# Shaping a minibinder against an inclusion body family protein of Xenorhabdus bovienii

The target is an inclusion body family protein from Xenorhabdus bovienii, modelled with this sequence: MKVDAPTFIPGINPYIHMLAQPMYVEKNQGGSDLAIKAKNGDLIRWRGITLSKDSEYSAALLKFRPISLDTNQFFSPPVVNTIHSYVPVLKVDGPIVNPALLDVDLQSTANYHWEIMIKNMPRPGQSATENYTFTVGIYENGLLKGYVYWDPAIILDSTTK

The starting design is a minibinder of 63 residues: HFNLEEFRKNLFYIVIEIYVYRRKDDDDDDDEEEKYETDEKILYKQLKKLFRKLIEKENKKKQ

This is the structural model for those sequences.
């Protein structure tokens, strides 16, 4: 019997904050239903981070999906890229007394992002609001506890030159 | 089983950064690297603003 199967977690949207460069934001910067503006040829990447007091919770971006399958013509197939980055880590083990004496090591850390490219636009004179979903897995101490889904948007506007 | 009240006590936030890469046809051959760095710096400022706001909101709850 699967009694503890991960399910949708209600009431978590206020804890989801999406950010894009301001020049691409149409509305809802910092909210869960961010709408961005994009043009043909744009490459769009999503990266997730979590902030928790005790670091007991984490989140992973598990799946990107456009809501309308008939509009898959606008997006390239979504991909996830695994990259390695070097993150500075302080070389101190205690209170920092003099910031000028701080030293860092670079640690190699696995990271990832989801990526699409805008490959087509609506016909001239038309505009499309393309809602999509991300499935985010919520983990507590490494154990999957549930999923969050929401529908932010990408706006593709062909009504002006 | 997810417990929302326990989640709230741990100040768990999910932040998703969206970075748009747009090719420029403008003639800016001298400082191309500086242009990209500026765009990432802008997003970083937005992230810091968000974190400050969230922390201040939690501090007010304790008063």
């Amino acid at each position: 019997m699967k009694v503890d199967a991960p399910t949708f977690i209600p009431g978590i949207n206020p804890y989801i904050h999406m950010l894009a460069q301001p020049m691409y934001v149409e509305k809802n910067q910092g909210g869960s239903d961010l709408a961005i503006k994009a043009k043909n040829g744009d490459l769009i990447r999503w990266r997730g981070i979590t902030l928790s007091k005790d670091s007991e919770y984490s989140a992973a971006l598990l799946k990107f999906r456009p809501i309308s399958l008939d509009t898959n013509q606008f997006f390239s197939p979504p991909v996830v890229n695994t990259i390695h980055s070097y993150v500075p880590v302080l070389k101190v083990d205690g209170p920092i007394v003099n910031p000028a004496l701080l030293d860092v090591d670079l640690q190699s850390t696995a990271n990832y992002h989801w990526e699409i490219m805008i490959k087509n636009m609506p016909r001239p004179g038309q505009s499309a609001t393309e809602n999509y979903t991300f499935t985010v897995g919520i983990y507590e101490n490494g154990l999957l506890k549930g999923y969050v889904y929401w529908d932010p948007a990408i706006i593709l506007d062909s009504t002006t030159k | 089983h997810f417990n929302l009240e326990e989640f709230r006590k741990n100040l768990f936030y999910i932040v998703i950064e969206i970075y748009v890469y747009r090719r420029k046809d403008d003639d800016d051959d001298d400082d191309e690297e500086e242009k990209y760095e500026t765009d990432e710096k802008i997003l970083y400022k937005q992230l810091k603003k968000l974190f400050r706001k969230l922390i201040e909101k939690e501090n007010k709850k304790k008063q």

The binder's strand, residues 13 to 21, lies between two stretches of the target, around target residues 15 to 21 and 43 to 51, and forms backbone hydrogen bonds with both. The binder's N-terminus and first helix meet target I9, I12, Y15 and Y57, while its second helix covers target H17, L19 and P22.

All structures and effects on binding described here come from computation, not experiment. Each step mutates the parent sequence, meaning the best design up to that point. Residues belong to the binder unless labelled as the target's.

## The loops flanking the first helix

Step 1 introduces F12Y at a loop residue that grazes target Y15, L51 and S52. The predicted affinity conferred by F12Y roughly equals that of the parent sequence, which is retained. The tyrosine keeps these slight contacts and adds another with target K53, suggesting that its hydroxyl finds no useful partner.

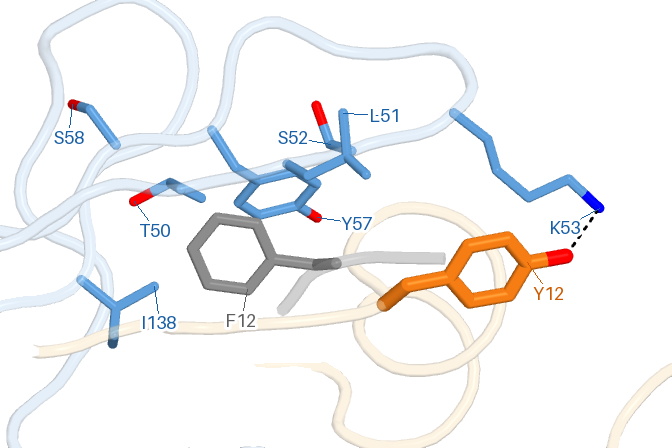
F12Y near target L51, S52 and K53, with the old side chain in gray, the new one in orange and target residues in blue. These views use one predicted model apiece and draw its polar contacts as dashes; the discussion ignores those that don't recur across predictions.

Step 2, F2I, replaces a ring resting against target I9 and K145. If F2I is introduced, the computed verdict for binding is essentially no change, so the parent sequence stands. Isoleucine keeps target K145 but leaves target I9, which implies that the ring is dispensable.

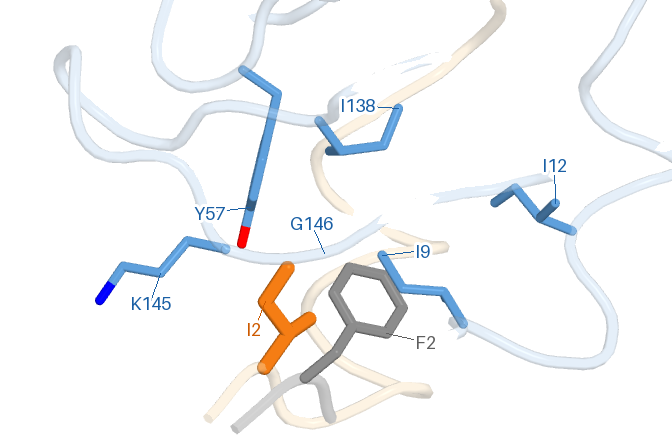
F2I among target I9, Y57, I138 and K145.

## The strand and the second helix

Step 3 makes L50N in the second helix, where leucine lies against target H17 and L19. Predicted binding after L50N is worse than that of the parent sequence, and the mutation is dropped. The variant cannot be placed reliably on the target, so its contacts are unknown. A polar amide is plausibly a poor substitute for leucine over this partly nonpolar patch.

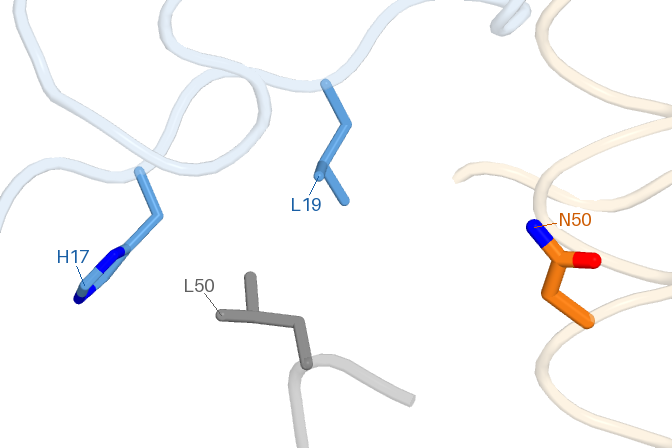
L50N beside target H17 and L19, with the variant laid onto the earlier design's pose.

In step 4, Y19D alters a strand residue whose backbone hydrogen-bonds to target R45. Here Y19D lowers predicted binding and is discarded. The backbone bond survives, so the contacts do not explain the loss. Although an acid might seem well placed near arginine, no salt bridge appears.

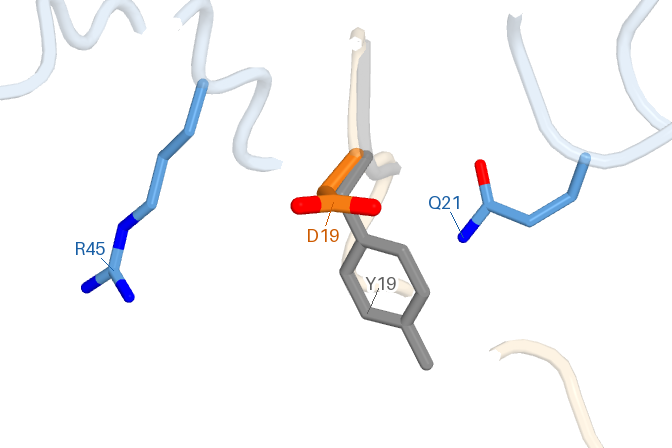
Y19D beside target Q21 and R45.

Step 5, E17L, replaces a glutamate that makes both a backbone hydrogen bond and a salt bridge with target R47. Carrying E17L, the binder is expected to attach more firmly, and this variant becomes the parent sequence. Leucine keeps the backbone bond and meets target L19, while I16 loses contact with target L61. Nonpolar packing is probably worth more here than the salt bridge, whose charges must partly shed water to pair.

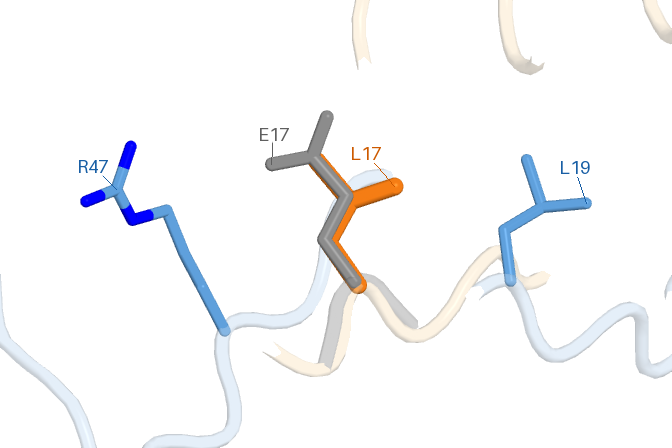
E17L with target L19 and R47.

Step 6 introduces D39V in the second helix, where aspartate leans on target Q21. Against the target, the D39V variant is predicted to perform better than the parent sequence, and it is carried forward. Valine touches the same glutamine. Y19 now rests on target R45, while I42 leaves target P22 and L43 leaves target L19. The benefit may come from removing a charge that had no complementary partner on the target.

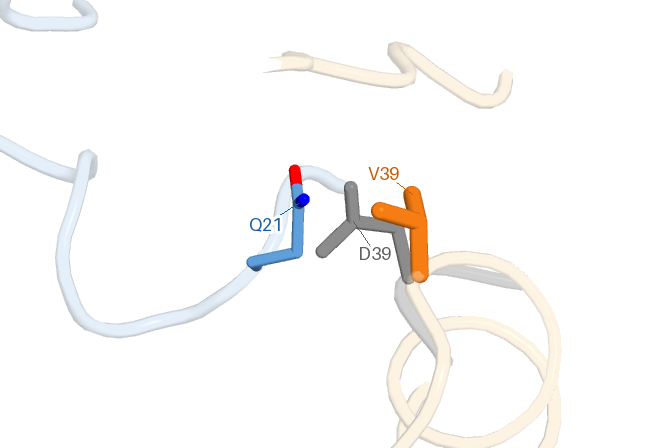
D39V beside target Q21, with the old binder laid onto the new pose.

## The helices and adjoining loops

Step 7 combines H1M, F2I and F51L. H1 has no lasting contact, F2 touches target I9 and K145, and F51 rests on target L51. The modelled affinity conferred by the trio about equals that of the parent sequence, and none is kept. M1 only brushes the target, I2 retains both contacts and adds target I138, and the new leucine still reaches target L51. Smaller nonpolar side chains seem adequate at positions 2 and 51, although opposing effects could cancel.

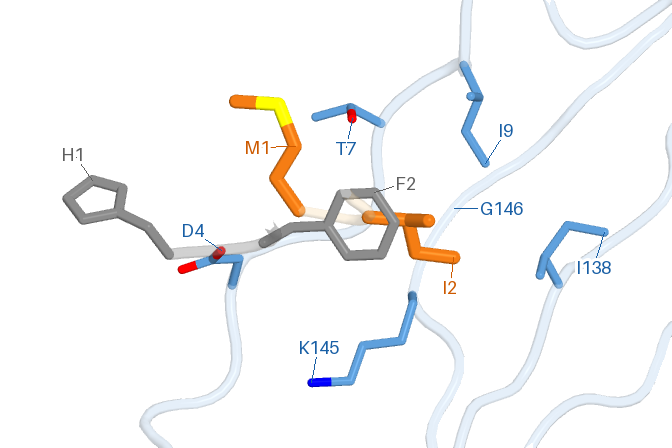
F2I and H1M near target D4, T7, I9, I138 and K145, with the old binder laid onto the new pose.

Step 8 brings together R22Q, L47Y and L50V. R22 lies against target Y24 and K39 and forms a salt bridge with target D42. L47 touches target L19 and I49, and L50 touches target H17 and L19. If these mutations are introduced, the computed verdict is severe impairment, so they are rejected. Q22 hydrogen-bonds to target Y24 but loses the salt bridge, Y47 keeps its predecessor's partners, and V50 no longer reaches target H17. Either loss could contribute, and the second echoes step 3, but neither is isolated.

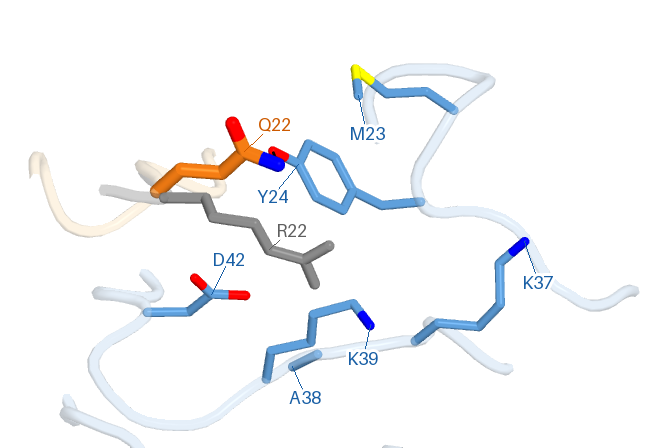
R22Q among target Y24, K39 and D42.

Step 9 makes R8Q, N10I and V39L. R8 grazes target Y15, N10 touches target S55 and Y57 and bonds to the backbone of target K53, and V39 meets target Q21. Predicted binding after these mutations is far worse than that of the parent sequence, which stays. Q8 remains marginal, I10 keeps only target Y57, and L39 shifts to target L19 and A20 as L43 loses the latter. The missing backbone bond or crowding by the larger leucine may be responsible.

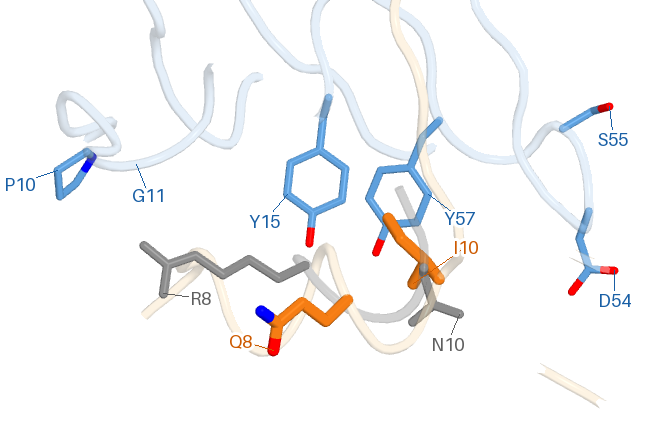
N10I and R8Q near target Y15, S55 and Y57.

Step 10 applies F2I alone to the current parent sequence, where F2 still touches target I9 and K145. Here F2I keeps predicted binding about steady and is not adopted. Isoleucine holds both contacts and gains target I138, which F7 loses. The patch appears to accept either nonpolar shape by redistributing its contacts.

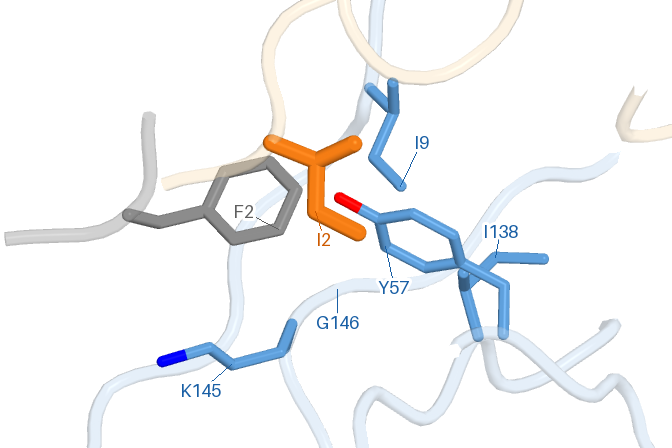
F2I near target I9, I138 and K145, with the old binder laid onto the new pose.

## The strand and its approaches

Step 11, L11F, enlarges a loop residue that only skims target Y15, L51 and Y57. Carrying L11F, the binder is expected to attach with about equal firmness, leaving the parent sequence unchanged. The ring settles against target K53, but contact with a flexible lysine probably offers little by itself.

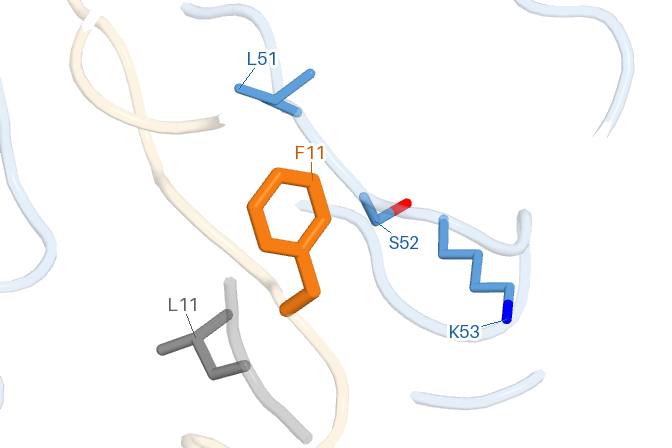
L11F beside target L51, S52 and K53, with the old binder laid onto the new pose.

Step 12 joins L11F to Y13H and I18Q. Besides the slight contacts of L11, Y13 rests on target H17 and L51, and I18 sits among target M18, A20, I36 and W46. Against the target, this variant is predicted to perform better than the parent sequence, and all three mutations are carried forward.

F11 touches target L51 and K53, and H13 meets target Y15 and hydrogen-bonds to target H17. Q18 lies against target I36, I44 and W46 and hydrogen-bonds to target Y132. Both strand residues keep their backbone pairing. Glutamine may suit this largely nonpolar pocket because it can reach a polar partner within it. Since L11F alone is neutral, the strand mutations probably matter, though their shares cannot be separated.

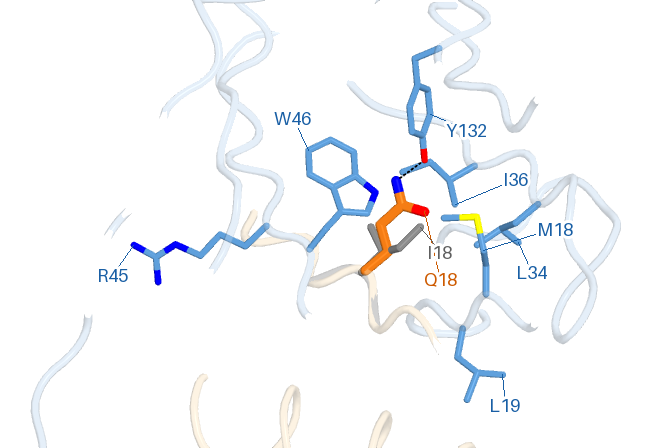
I18Q among target M18, I36, W46 and Y132.

Step 13 introduces L4P, N10S and Y21F. L4 touches target G11, I12 and Y15, N10 hydrogen-bonds to target K53 and Y57, and Y21 lies on target L43 and R45. The predicted affinity conferred by this set trails that of the parent sequence, and it is set aside. P4 has no stable contact and S10 loses both hydrogen bonds, whereas F21 preserves the tyrosine's contacts. The first helix is therefore the likelier source of the loss, especially as proline can distort a helix.

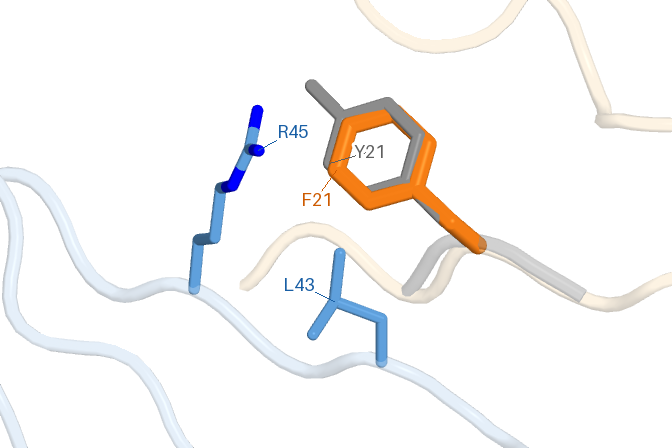
Y21F beside target L43 and R45.

Step 14 combines F2E, L17I and Q18F. F2 now touches target I9, Y57, I138 and K145, L17 meets target L19 and I49, and Q18 bonds to target Y132. With these mutations, the computed verdict for binding is impairment, and the parent sequence remains. E2 disengages and I17 retains only its backbone bond. F18 nestles among target M18, A20, I44, W46 and F134 but lacks the side-chain hydrogen bond. Any of these losses might outweigh the new aromatic packing.

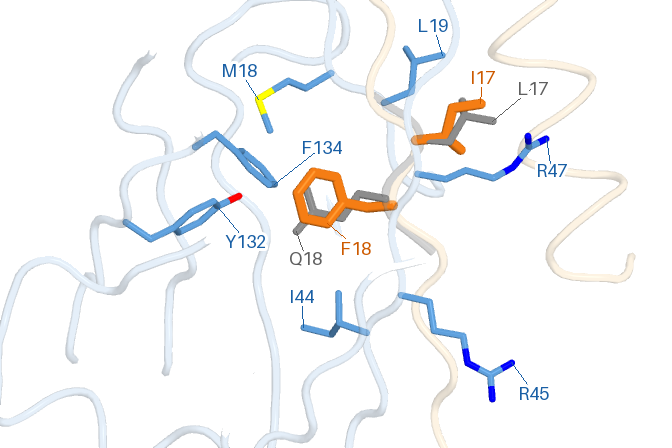
Q18F and L17I among target M18, L19, R47, Y132 and F134.

Step 15 makes K9E, Y21R and R22K. K9 brushes target K53, Y21 rests on target L43 and R45, and R22 pairs with target D42. Modelled binding after these mutations is worse than that of the parent sequence, so they are not kept. E9 makes no steady contact, R21 gives up side-chain packing and brings a positive charge near target R45, and K22 only grazes target Y24 and D42. Repulsion and the lost salt bridge are both plausible causes, and positive charge alone does not seem to reproduce arginine's reach at position 22.

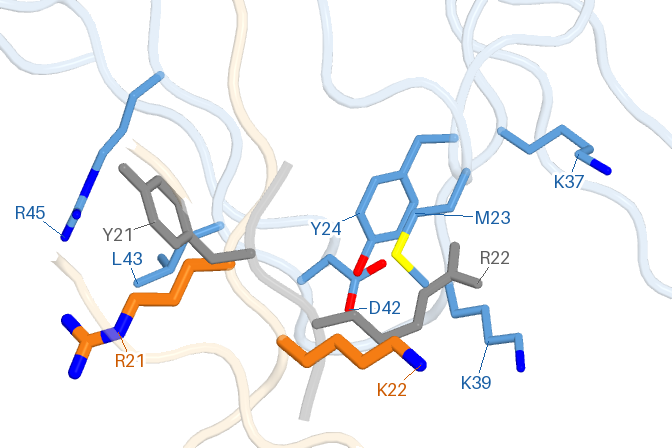
R22K and Y21R near target Y24, D42, L43 and R45.

## The middle of the second helix

Step 16, Q46H, replaces a glutamine that touches target L19 and P22 and hydrogen-bonds to target Q29. Here Q46H sharply lowers predicted binding and is rejected. Histidine bonds instead to target H17 and the backbone of target G30, while F11 loses target L51 and K53 and V15 loses target L19. The new bonds may come at the cost of the binder's wider fit.

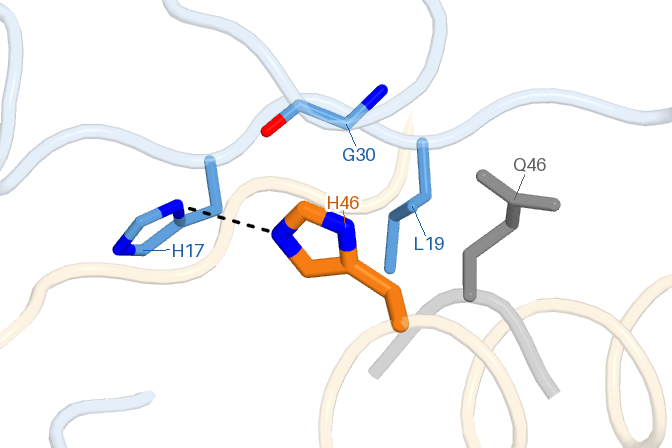
Q46H near target H17, L19 and G30, with the old binder laid onto the new pose.

## The interface as a whole

The best design carries L11F, Y13H, E17L, I18Q and D39V. Its interface is modelled with confidence, and it is predicted to bind far better than the starting design.

Its sequence is: HFNLEEFRKNFFHIVILQYVYRRKDDDDDDDEEEKYETVEKILYKQLKKLFRKLIEKENKKKQ

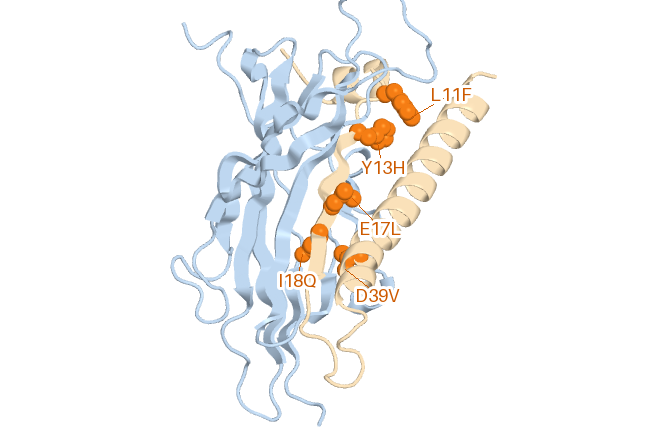
The final complex, with the target in pale blue, the binder in pale orange and side chains that differ from the start as orange spheres.

The predictions favor a strand paired with the target along both edges, with nonpolar I14 and I16 retained throughout, though never tested. They prefer leucine to glutamate at position 17 and valine to aspartate at 39. Histidine at 13 and glutamine at 18, bonding to target H17 and Y132, are favored as a set with phenylalanine at 11. Leucine at 50, glutamine at 46 and tyrosine at 19 each outperform the single substitution tried. Less directly, the combined mutations support keeping L4 and N10 in the first helix, an aromatic residue at 21, and R22 opposite target D42.

Position 2 tolerates phenylalanine or isoleucine, and position 12 phenylalanine or tyrosine. The predictions argue against aspartate at 19, asparagine at 50 and especially histidine at 46, and more tentatively against an acid at 2, proline at 4 or a positive charge at 21 beside target R45.